# A Helical Minibinder at the Surface of a Rieske Ferredoxin

The target was a Rieske family ferredoxin from Pseudomonadota, a member of a class of small iron–sulfur electron carriers.

Target sequence: MNILQWHHVCACDDVDEEDVIEFQHDGKLYAVYHTPSGFYASAGLCTHETARLTEGLVFGEVIECPMHMGRFHIPTGAAKGAPVCINLVVHPVKVEDNNVFIGLPCD

Starting minibinder, 87 residues: SAEEFFERQVRFYARVIVRMIFEDGLSREEFEYLLRFFEKKLMHLLRVKFGLSDEELEAFRRRFRERMLFYIRKYMREERRRRAAAR

Computed backbone of the complex, before any changes:
């Protein structure tokens, strides 16, 4: 029923460690991160405000939103306290042949 | 607009720098590194978001440091006042 489709995002070298890029698919925005522990993906918009997470800053395993400086744990999407209280939706990521793929539901 | 986005990002970066100064301290070398890092990131975002030419980006690049220092000084004064009031 909810089969994942894998979409090519970029080469691993296209995103430096502690950085983030934006991926658009089917009219939706996603954020793809390179942290010290690996590659991850989430919804592209901050849950507190509609700011784009790619315009924020990555510090270790945390993304800081440019609006009201909300913070989220990148691997889990967990909101890290006020002003944010709603977790980010996270999406699966895999790396094959030095390329990053995001797993999104079919529809 | 590109101008509004530039100013918004500069304010965001300035607040981050001021937070680092008061929480951890920054050496001059670390400060200069962060300014260069933020400049490069902002020029990239402007190009991607607004499709700016190299000439248009250079105009923003020339103003980046001045605008950063303006907001850093502004936010430094605000934080000092805040700490003085909280004693």
């Amino acid at each position: 029923m909810n089969i994942l489709q894998w979409h090519h995002v970029c080469a691993c070298d296209d995103v430096d460690e502690e950085d983030v890029i934006e991926f658009q698919h089917d009219g939706k925005l996603y954020a793809v991160y390179h942290t010290p522990s690996g590659f991850y993906a989430s919804a592209g918009l901050c849950t507190h405000e509609t700011a784009r997470l790619t315009e924020g800053l990555v510090f270790g395993e945390v993304i800081e939103c440019p609006m009201h400086m909300g913070r989220f744990h990148i691997p889990t999407g967990a909101a890290k306290g006020a002003p944010v209280c709603i977790n980010l939706v996270v999406h699966p990521v895999k790396v094959e042949d030095n390329n990053v793929f995001i797993g999104l539901p079919c529809d | 607009s590109a101008e509004e986005f530039f100013e918004r990002q500069v304010r965001f970066y300035a607040r981050v720098i001021v937070r680092m100064i008061f929480e951890d301290g920054l050496s001059r070398e670390e400060f200069e590194y962060l300014l260069r890092f933020f400049e490069k990131k902002l020029m990239h975002l402007l190009r991607v978001k607004f499709g700016l030419s190299d000439e248009e980006l250079e105009a923003f690049r020339r103003r980046f440091r001045e605008r950063m220092l303006f907001y850093i000084r502004k936010y430094m004064r605000e934080e000092r006042r805040r700490r003085a009031a909280a004693r």

The site on the target combined an acidic stretch (Asp16, Glu18, Asp19), a helical segment bearing Thr54 and Glu55 near Arg52, and a largely nonpolar patch formed by Gly56, Leu57, Phe59, Pro66 and Met69, with Glu64 alongside.

The starting binder met this surface with two helices. Helix 1 laid Phe12, Tyr13, Val16 and Met20 on the nonpolar patch, while its Arg8 and Arg19 paired with target Glu55 and Glu64, respectively. Helix 2 set Phe38 against target Leu57, Lys41 against target Asp19 and Lys49 against target Glu55.

None of these binders was made or assayed; all structures and outcomes were computed. Each candidate carried binder mutations introduced into the incumbent, the best design up to that point.

## 1. His44Arg

With His44Arg, in helix 2, the modelled interface improved greatly, and the candidate became the incumbent. The histidine had made no lasting contact, whereas arginine formed a salt bridge with target Asp19 and a hydrogen bond to the backbone of target Val20. Its long reach and positive charge probably suited this acidic edge. Nearby, binder Lys40 gained a salt bridge with target Asp16, and binder Lys41 gained hydrogen bonds to the target backbone at Thr54 and Gly56.

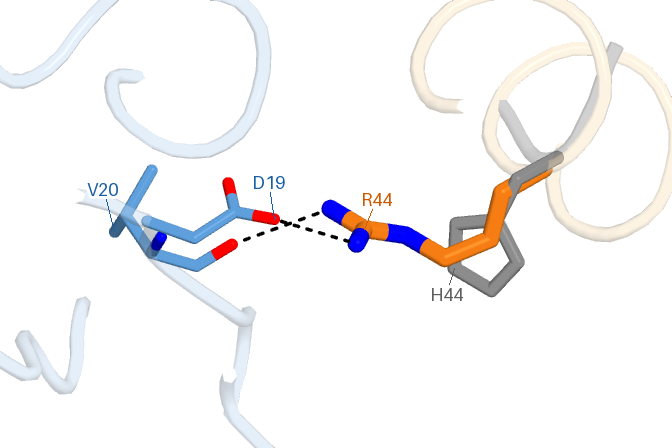
His44Arg beside target Asp19 and Val20, with the old side chain in gray, the new one in orange and target residues in blue. These views use one predicted model apiece and draw its polar contacts as dashes; the text counts only contacts that most of the models share.

## 2. Leu45Met

Leu45Met, in helix 2, was predicted to be deleterious and was not kept. Methionine rested against target Glu55 as leucine had, but the newly acquired bonds of binder Lys40 and Lys41 disappeared, and binder Arg19 came near the like-charged target Arg71. The longer, more flexible side chain may have altered how the helix was seated.

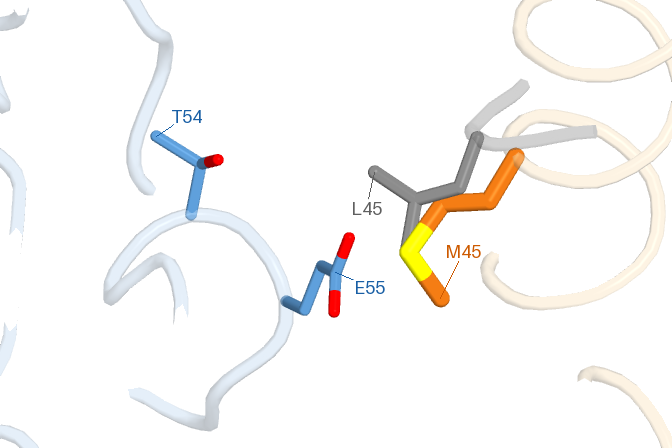
Leu45Met with target Thr54 and Glu55.

## 3. Phe12Leu + Phe38Tyr + Lys41Tyr

The candidate carrying Phe12Leu + Phe38Tyr + Lys41Tyr was far less likely to bind, by the model, and the incumbent stood. It could not be placed reliably on the target, so its new contacts were unknown. Leucine removed a ring that had covered much of the nonpolar patch, tyrosine at 38 added a hydroxyl to a ring that had touched target Leu57, and tyrosine at 41 removed a charge partner of target Asp19. The effects of these mutations could not be separated.

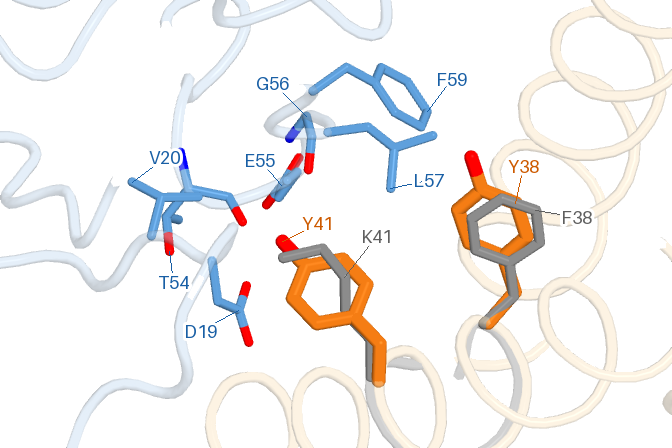
Lys41Tyr and Phe38Tyr, superimposed on the incumbent's pose, with target Asp19, Thr54, Gly56, Leu57 and Phe59.

## 4. Arg44Phe + Leu45Asn + Lys49Leu

Arg44Phe + Leu45Asn + Lys49Leu was expected to reduce affinity sharply and was discarded. No dependable binding geometry emerged. Along helix 2, the cations that had paired with target Asp19 and Glu55 became nonpolar, while the leucine that had leaned on Glu55 became polar. Together, these changes plausibly spoiled the match to an acidic surface.

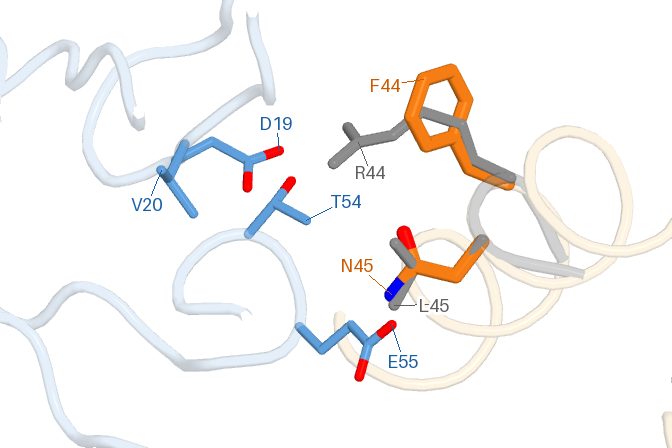
Arg44Phe and Leu45Asn, overlaid on the incumbent's pose, with target Asp19, Val20, Thr54 and Glu55.

## 5. Leu45Ile

The modelled interface deteriorated with Leu45Ile, so leucine stayed. Both isomers lay against target Glu55, and the contacts did not explain the difference. Isoleucine branches closer to the backbone and favors helices somewhat less, which may have mattered.

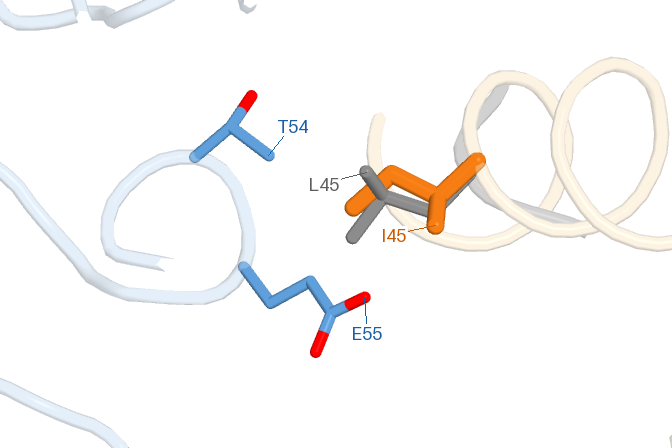
Leu45Ile beside target Thr54 and Glu55.

## 6. Lys41Gly

Lys41Gly was predicted to be strongly deleterious and was rejected. Lysine had paired with target Asp19, hydrogen-bonded to the target backbone at Thr54 and Gly56, and lain against target Leu57. With glycine, the binder had no well-defined position on the target. Losing a side chain that linked the acidic stretch to the nonpolar patch was a likely cause, although glycine could also have loosened helix 2.

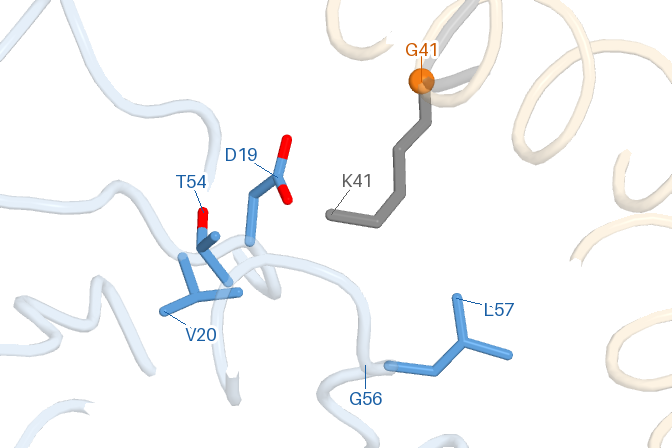
Lys41Gly, placed on the incumbent's pose, with target Asp19, Thr54, Gly56 and Leu57.

## 7. Val16Met

Val16Met, in helix 1, was expected to hurt binding and was not carried forward. Valine had touched target Leu57 and Phe59; methionine kept both and also reached target Glu64 and Met69. Broader contact thus brought no predicted benefit. Perhaps the compact valine already fitted the space, while methionine paid more to hold its flexible chain still.

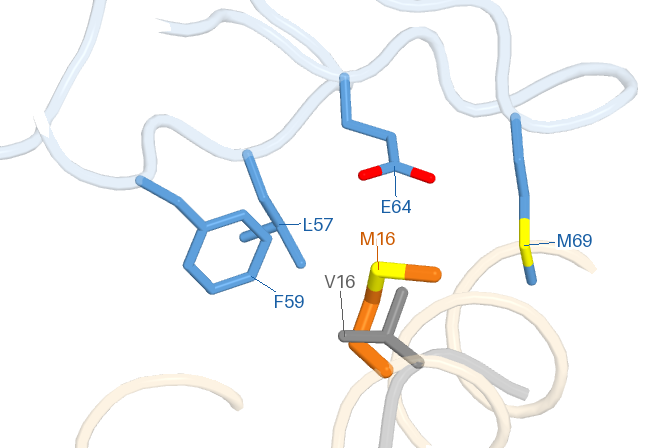
Val16Met among target Leu57, Phe59, Glu64 and Met69.

## 8. Phe5Ser + Val16Ile + Phe38Tyr

By the model, Phe5Ser + Val16Ile + Phe38Tyr made binding much less likely, and the incumbent remained. The arrangement of the complex was uncertain. Serine removed the ring that had rested on target Glu55, while the other mutations enlarged side chains that had met target Leu57. Phe38Tyr had also appeared in candidate 3, but in neither case was its own effect isolated.

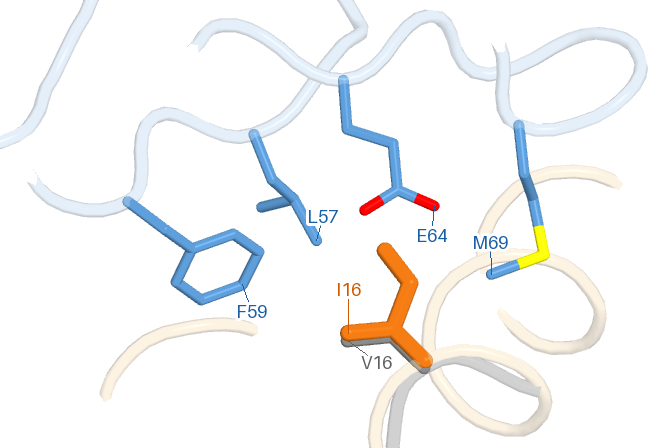
Val16Ile, superimposed on the incumbent's pose, with target Leu57, Phe59, Glu64 and Met69.

## 9. Lys41Pro

With Lys41Pro, the modelled interface deteriorated severely, and lysine was retained. Proline only grazed target Asp19 and replaced none of lysine's interactions with target Thr54, Gly56 or Leu57. Binder Arg19 also approached target Arg71, a like charge. As with glycine, lost contacts and a disturbed helix were both plausible causes, since proline lacks the amide hydrogen used in helical bonding.

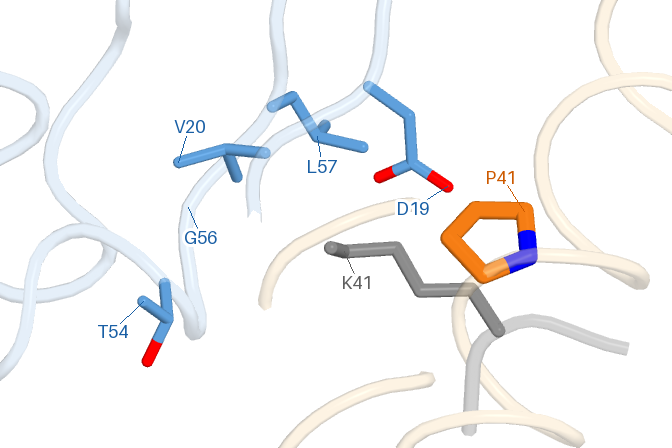
Lys41Pro with target Asp19, Thr54, Gly56 and Leu57.

## 10. Tyr13Glu

Tyr13Glu, in helix 1, was expected to reduce affinity greatly and was set aside. The tyrosine had covered part of target Leu57, and the mutant could not be positioned with any certainty. Glutamate probably made a poor partner for leucine, and its charge may have been unwelcome near so many target carboxylates.

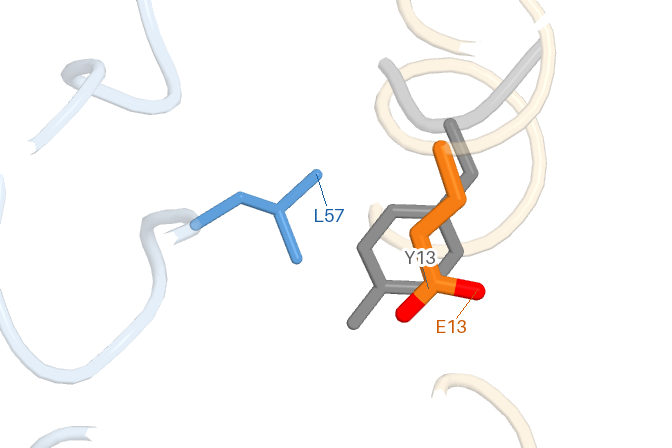
Tyr13Glu, overlaid on the incumbent's pose, beside target Leu57.

## 11. Lys49Trp

Lys49Trp, in helix 2, was predicted to be highly deleterious, leaving the incumbent unchanged. Lysine had formed a salt bridge with target Glu55 despite lying near the positive target Arg52. Tryptophan instead lay against target Glu22, Arg52 and Thr54. Meanwhile, binder Leu45 lost touch with target Glu55, and binder Arg19 drew near target Arg71. Relief of the repulsion at position 49 apparently did not repay the lost ion pair and the accommodation of a bulky ring.

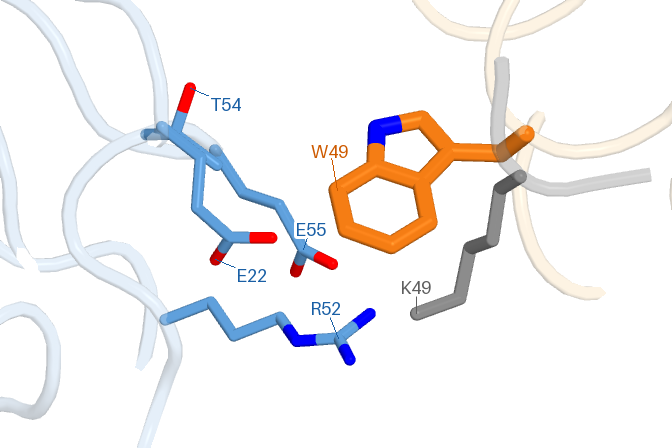
Lys49Trp among target Glu22, Arg52, Thr54 and Glu55.

## 12. Phe12Tyr

Phe12Tyr, in helix 1, was expected to enhance affinity and joined His44Arg in the incumbent. The ring still lay over target Gly56, Leu57, Pro66 and Met69, and the residue now hydrogen-bonded to target Glu64. Its contact with target Cys65 lapsed, as did that of binder Arg15 with target Met69. Tyrosine seemed to suit this boundary, offering a ring to the nonpolar surface and a hydroxyl to its polar rim.

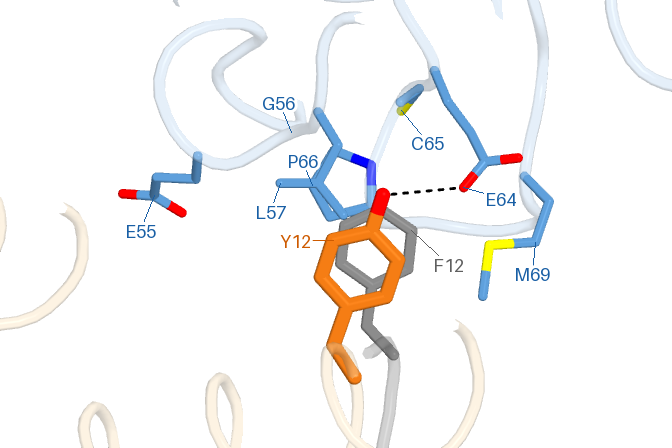
Phe12Tyr with target Gly56, Leu57, Glu64, Cys65, Pro66 and Met69.

## 13. Leu45Tyr

Leu45Tyr was expected to hurt binding badly and was dropped. In the new incumbent, leucine rested on target Thr54. Tyrosine kept that contact and added a hydrogen bond to the same residue's backbone. However, binder Lys41 lost its bonds to target Thr54 and Gly56, and binder Phe37 parted from target Asp19. The larger ring appeared to gain its bond at the expense of its neighbors.

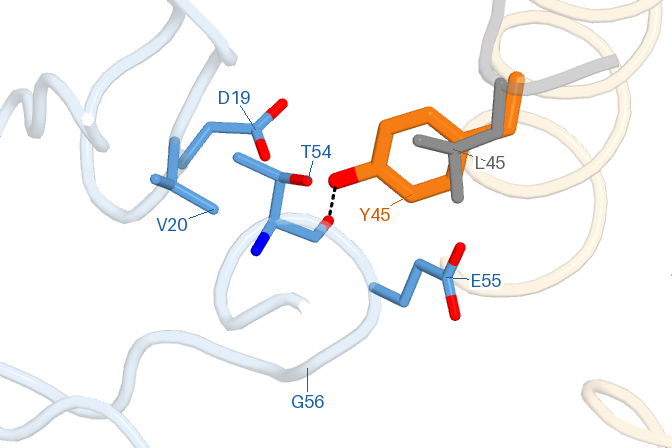
Leu45Tyr with target Asp19, Thr54, Glu55 and Gly56.

## 14. Arg8Lys + Val16Asp + Arg19Ala

Arg8Lys + Val16Asp + Arg19Ala gave a candidate far less likely to bind, by the model, and none of these helix 1 mutations was kept. No trustworthy placement was found. Aspartate put a charge where valine had met target Leu57 and Phe59. Alanine removed the partner of target Glu64, along with a repulsion from target Arg71, while lysine preserved the charge that had faced target Glu55. Burying a carboxylate was a plausible liability, but it was not tested alone.

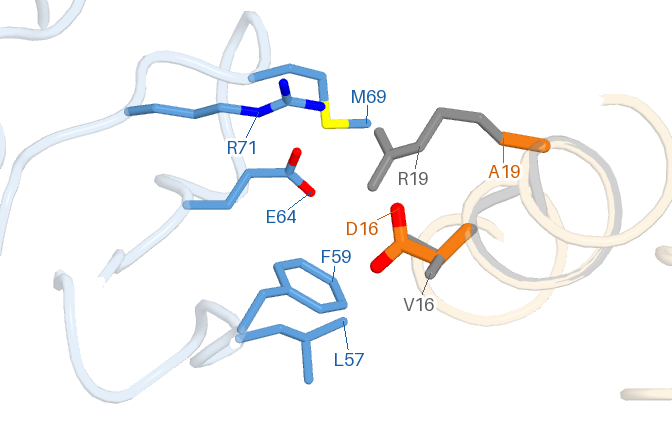
Val16Asp and Arg19Ala, placed on the incumbent's pose, with target Leu57, Phe59, Glu64, Met69 and Arg71.

## 15. Glu23Asp + Arg28Glu + Phe37Arg

Glu23Asp + Arg28Glu + Phe37Arg was predicted to be beneficial, and all three mutations entered the incumbent. Binder positions 23, in helix 1, and 28, in helix 2, made no persistent target contact before or after. At position 37, a ring lying on target Asp19 gave way to an arginine that formed a salt bridge with target Glu18 and hydrogen bonds to the target backbone at Glu18 and Val58. Binder Phe38 also gained contact with target Phe59. The arginine offered the most visible explanation, though indirect contributions from the other mutations could not be excluded.

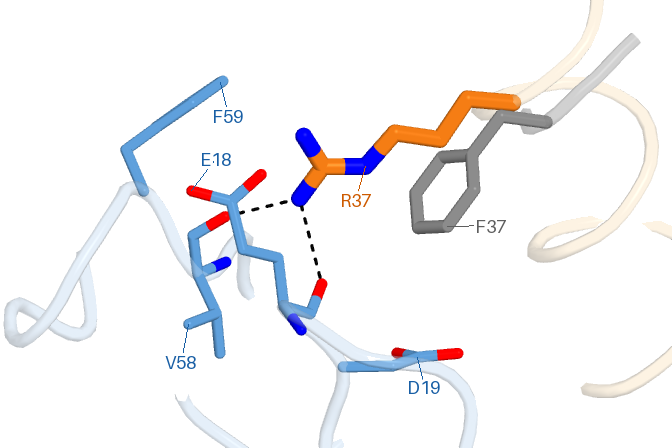
Phe37Arg among target Glu18, Asp19, Val58 and Phe59.

## 16. Phe5Ala + Lys40Asn + Lys41Asn

The modelled interface deteriorated with Phe5Ala + Lys40Asn + Lys41Asn, and the incumbent held. Alanine no longer reached target Glu55, and binder Asn40 merely brushed target Asp16, formerly a salt-bridge partner. Binder Asn41 hydrogen-bonded to target Asp19 but lacked lysine's charge and its reach to target Thr54, Gly56 and Leu57. Binder Arg44 gained hydrogen bonds to target Thr54, while binder Arg37 lost its bond to the backbone of target Glu18. Partial replacement of lysine's bonds may explain why the predicted loss was milder than with glycine or proline at 41, although the incumbents differed.

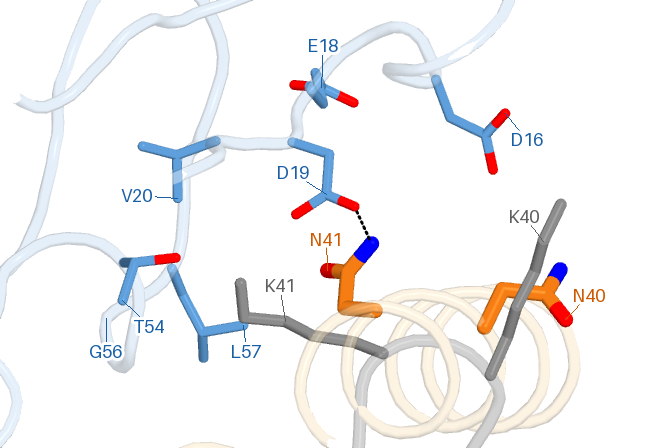
Lys41Asn and Lys40Asn with target Asp16, Glu18, Asp19, Thr54, Gly56 and Leu57.

## The resulting design and the target's preferences

Candidate 15 was the best design overall, carrying Phe12Tyr + Glu23Asp + Arg28Glu + Phe37Arg + His44Arg. Its interface was modelled with confidence, and by the model it was far more likely to bind than the starting design.

Final sequence: SAEEFFERQVRYYARVIVRMIFDDGLSEEEFEYLLRRFEKKLMRLLRVKFGLSDEELEAFRRRFRERMLFYIRKYMREERRRRAAAR

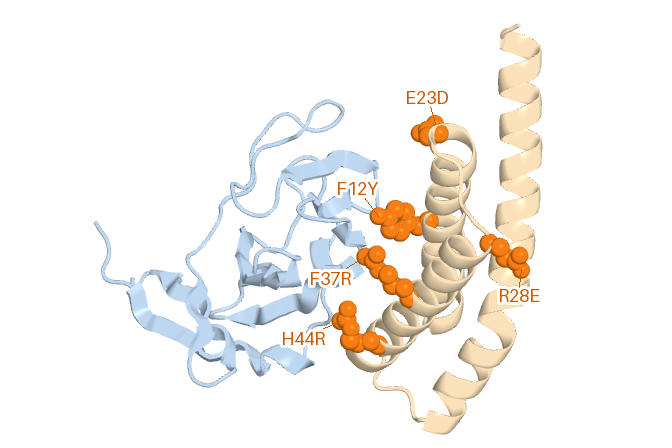
The whole final complex, with the target in pale blue, the binder in pale orange and side chains that differ from the start as orange spheres.

On helix 2, the predictions favored long, positively charged side chains facing the target's acids: Arg37 for target Glu18, Lys40 for target Asp16, Lys41 and Arg44 for target Asp19, and Lys49 for target Glu55. Those at 37, 41 and 44 also hydrogen-bonded to the target backbone. Single mutations supported the choices at 41, 44 and 49, whereas the evidence for 37 and 40 came from combinations.

Over the nonpolar patch around target Leu57 and Phe59, the favored binder presented tyrosines at 12 and 13, a compact valine at 16, Met20 and Phe38. Binder Tyr12 and Arg19 engaged target Glu64 at the rim, and leucine was preferred to every alternative tried at binder position 45.

The predictions argued against glycine or proline at binder position 41, bulky rings at 45 and 49, and acidic residues facing target Leu57. They also gave no reward for added contact as such, particularly when it displaced existing salt bridges or backbone hydrogen bonds.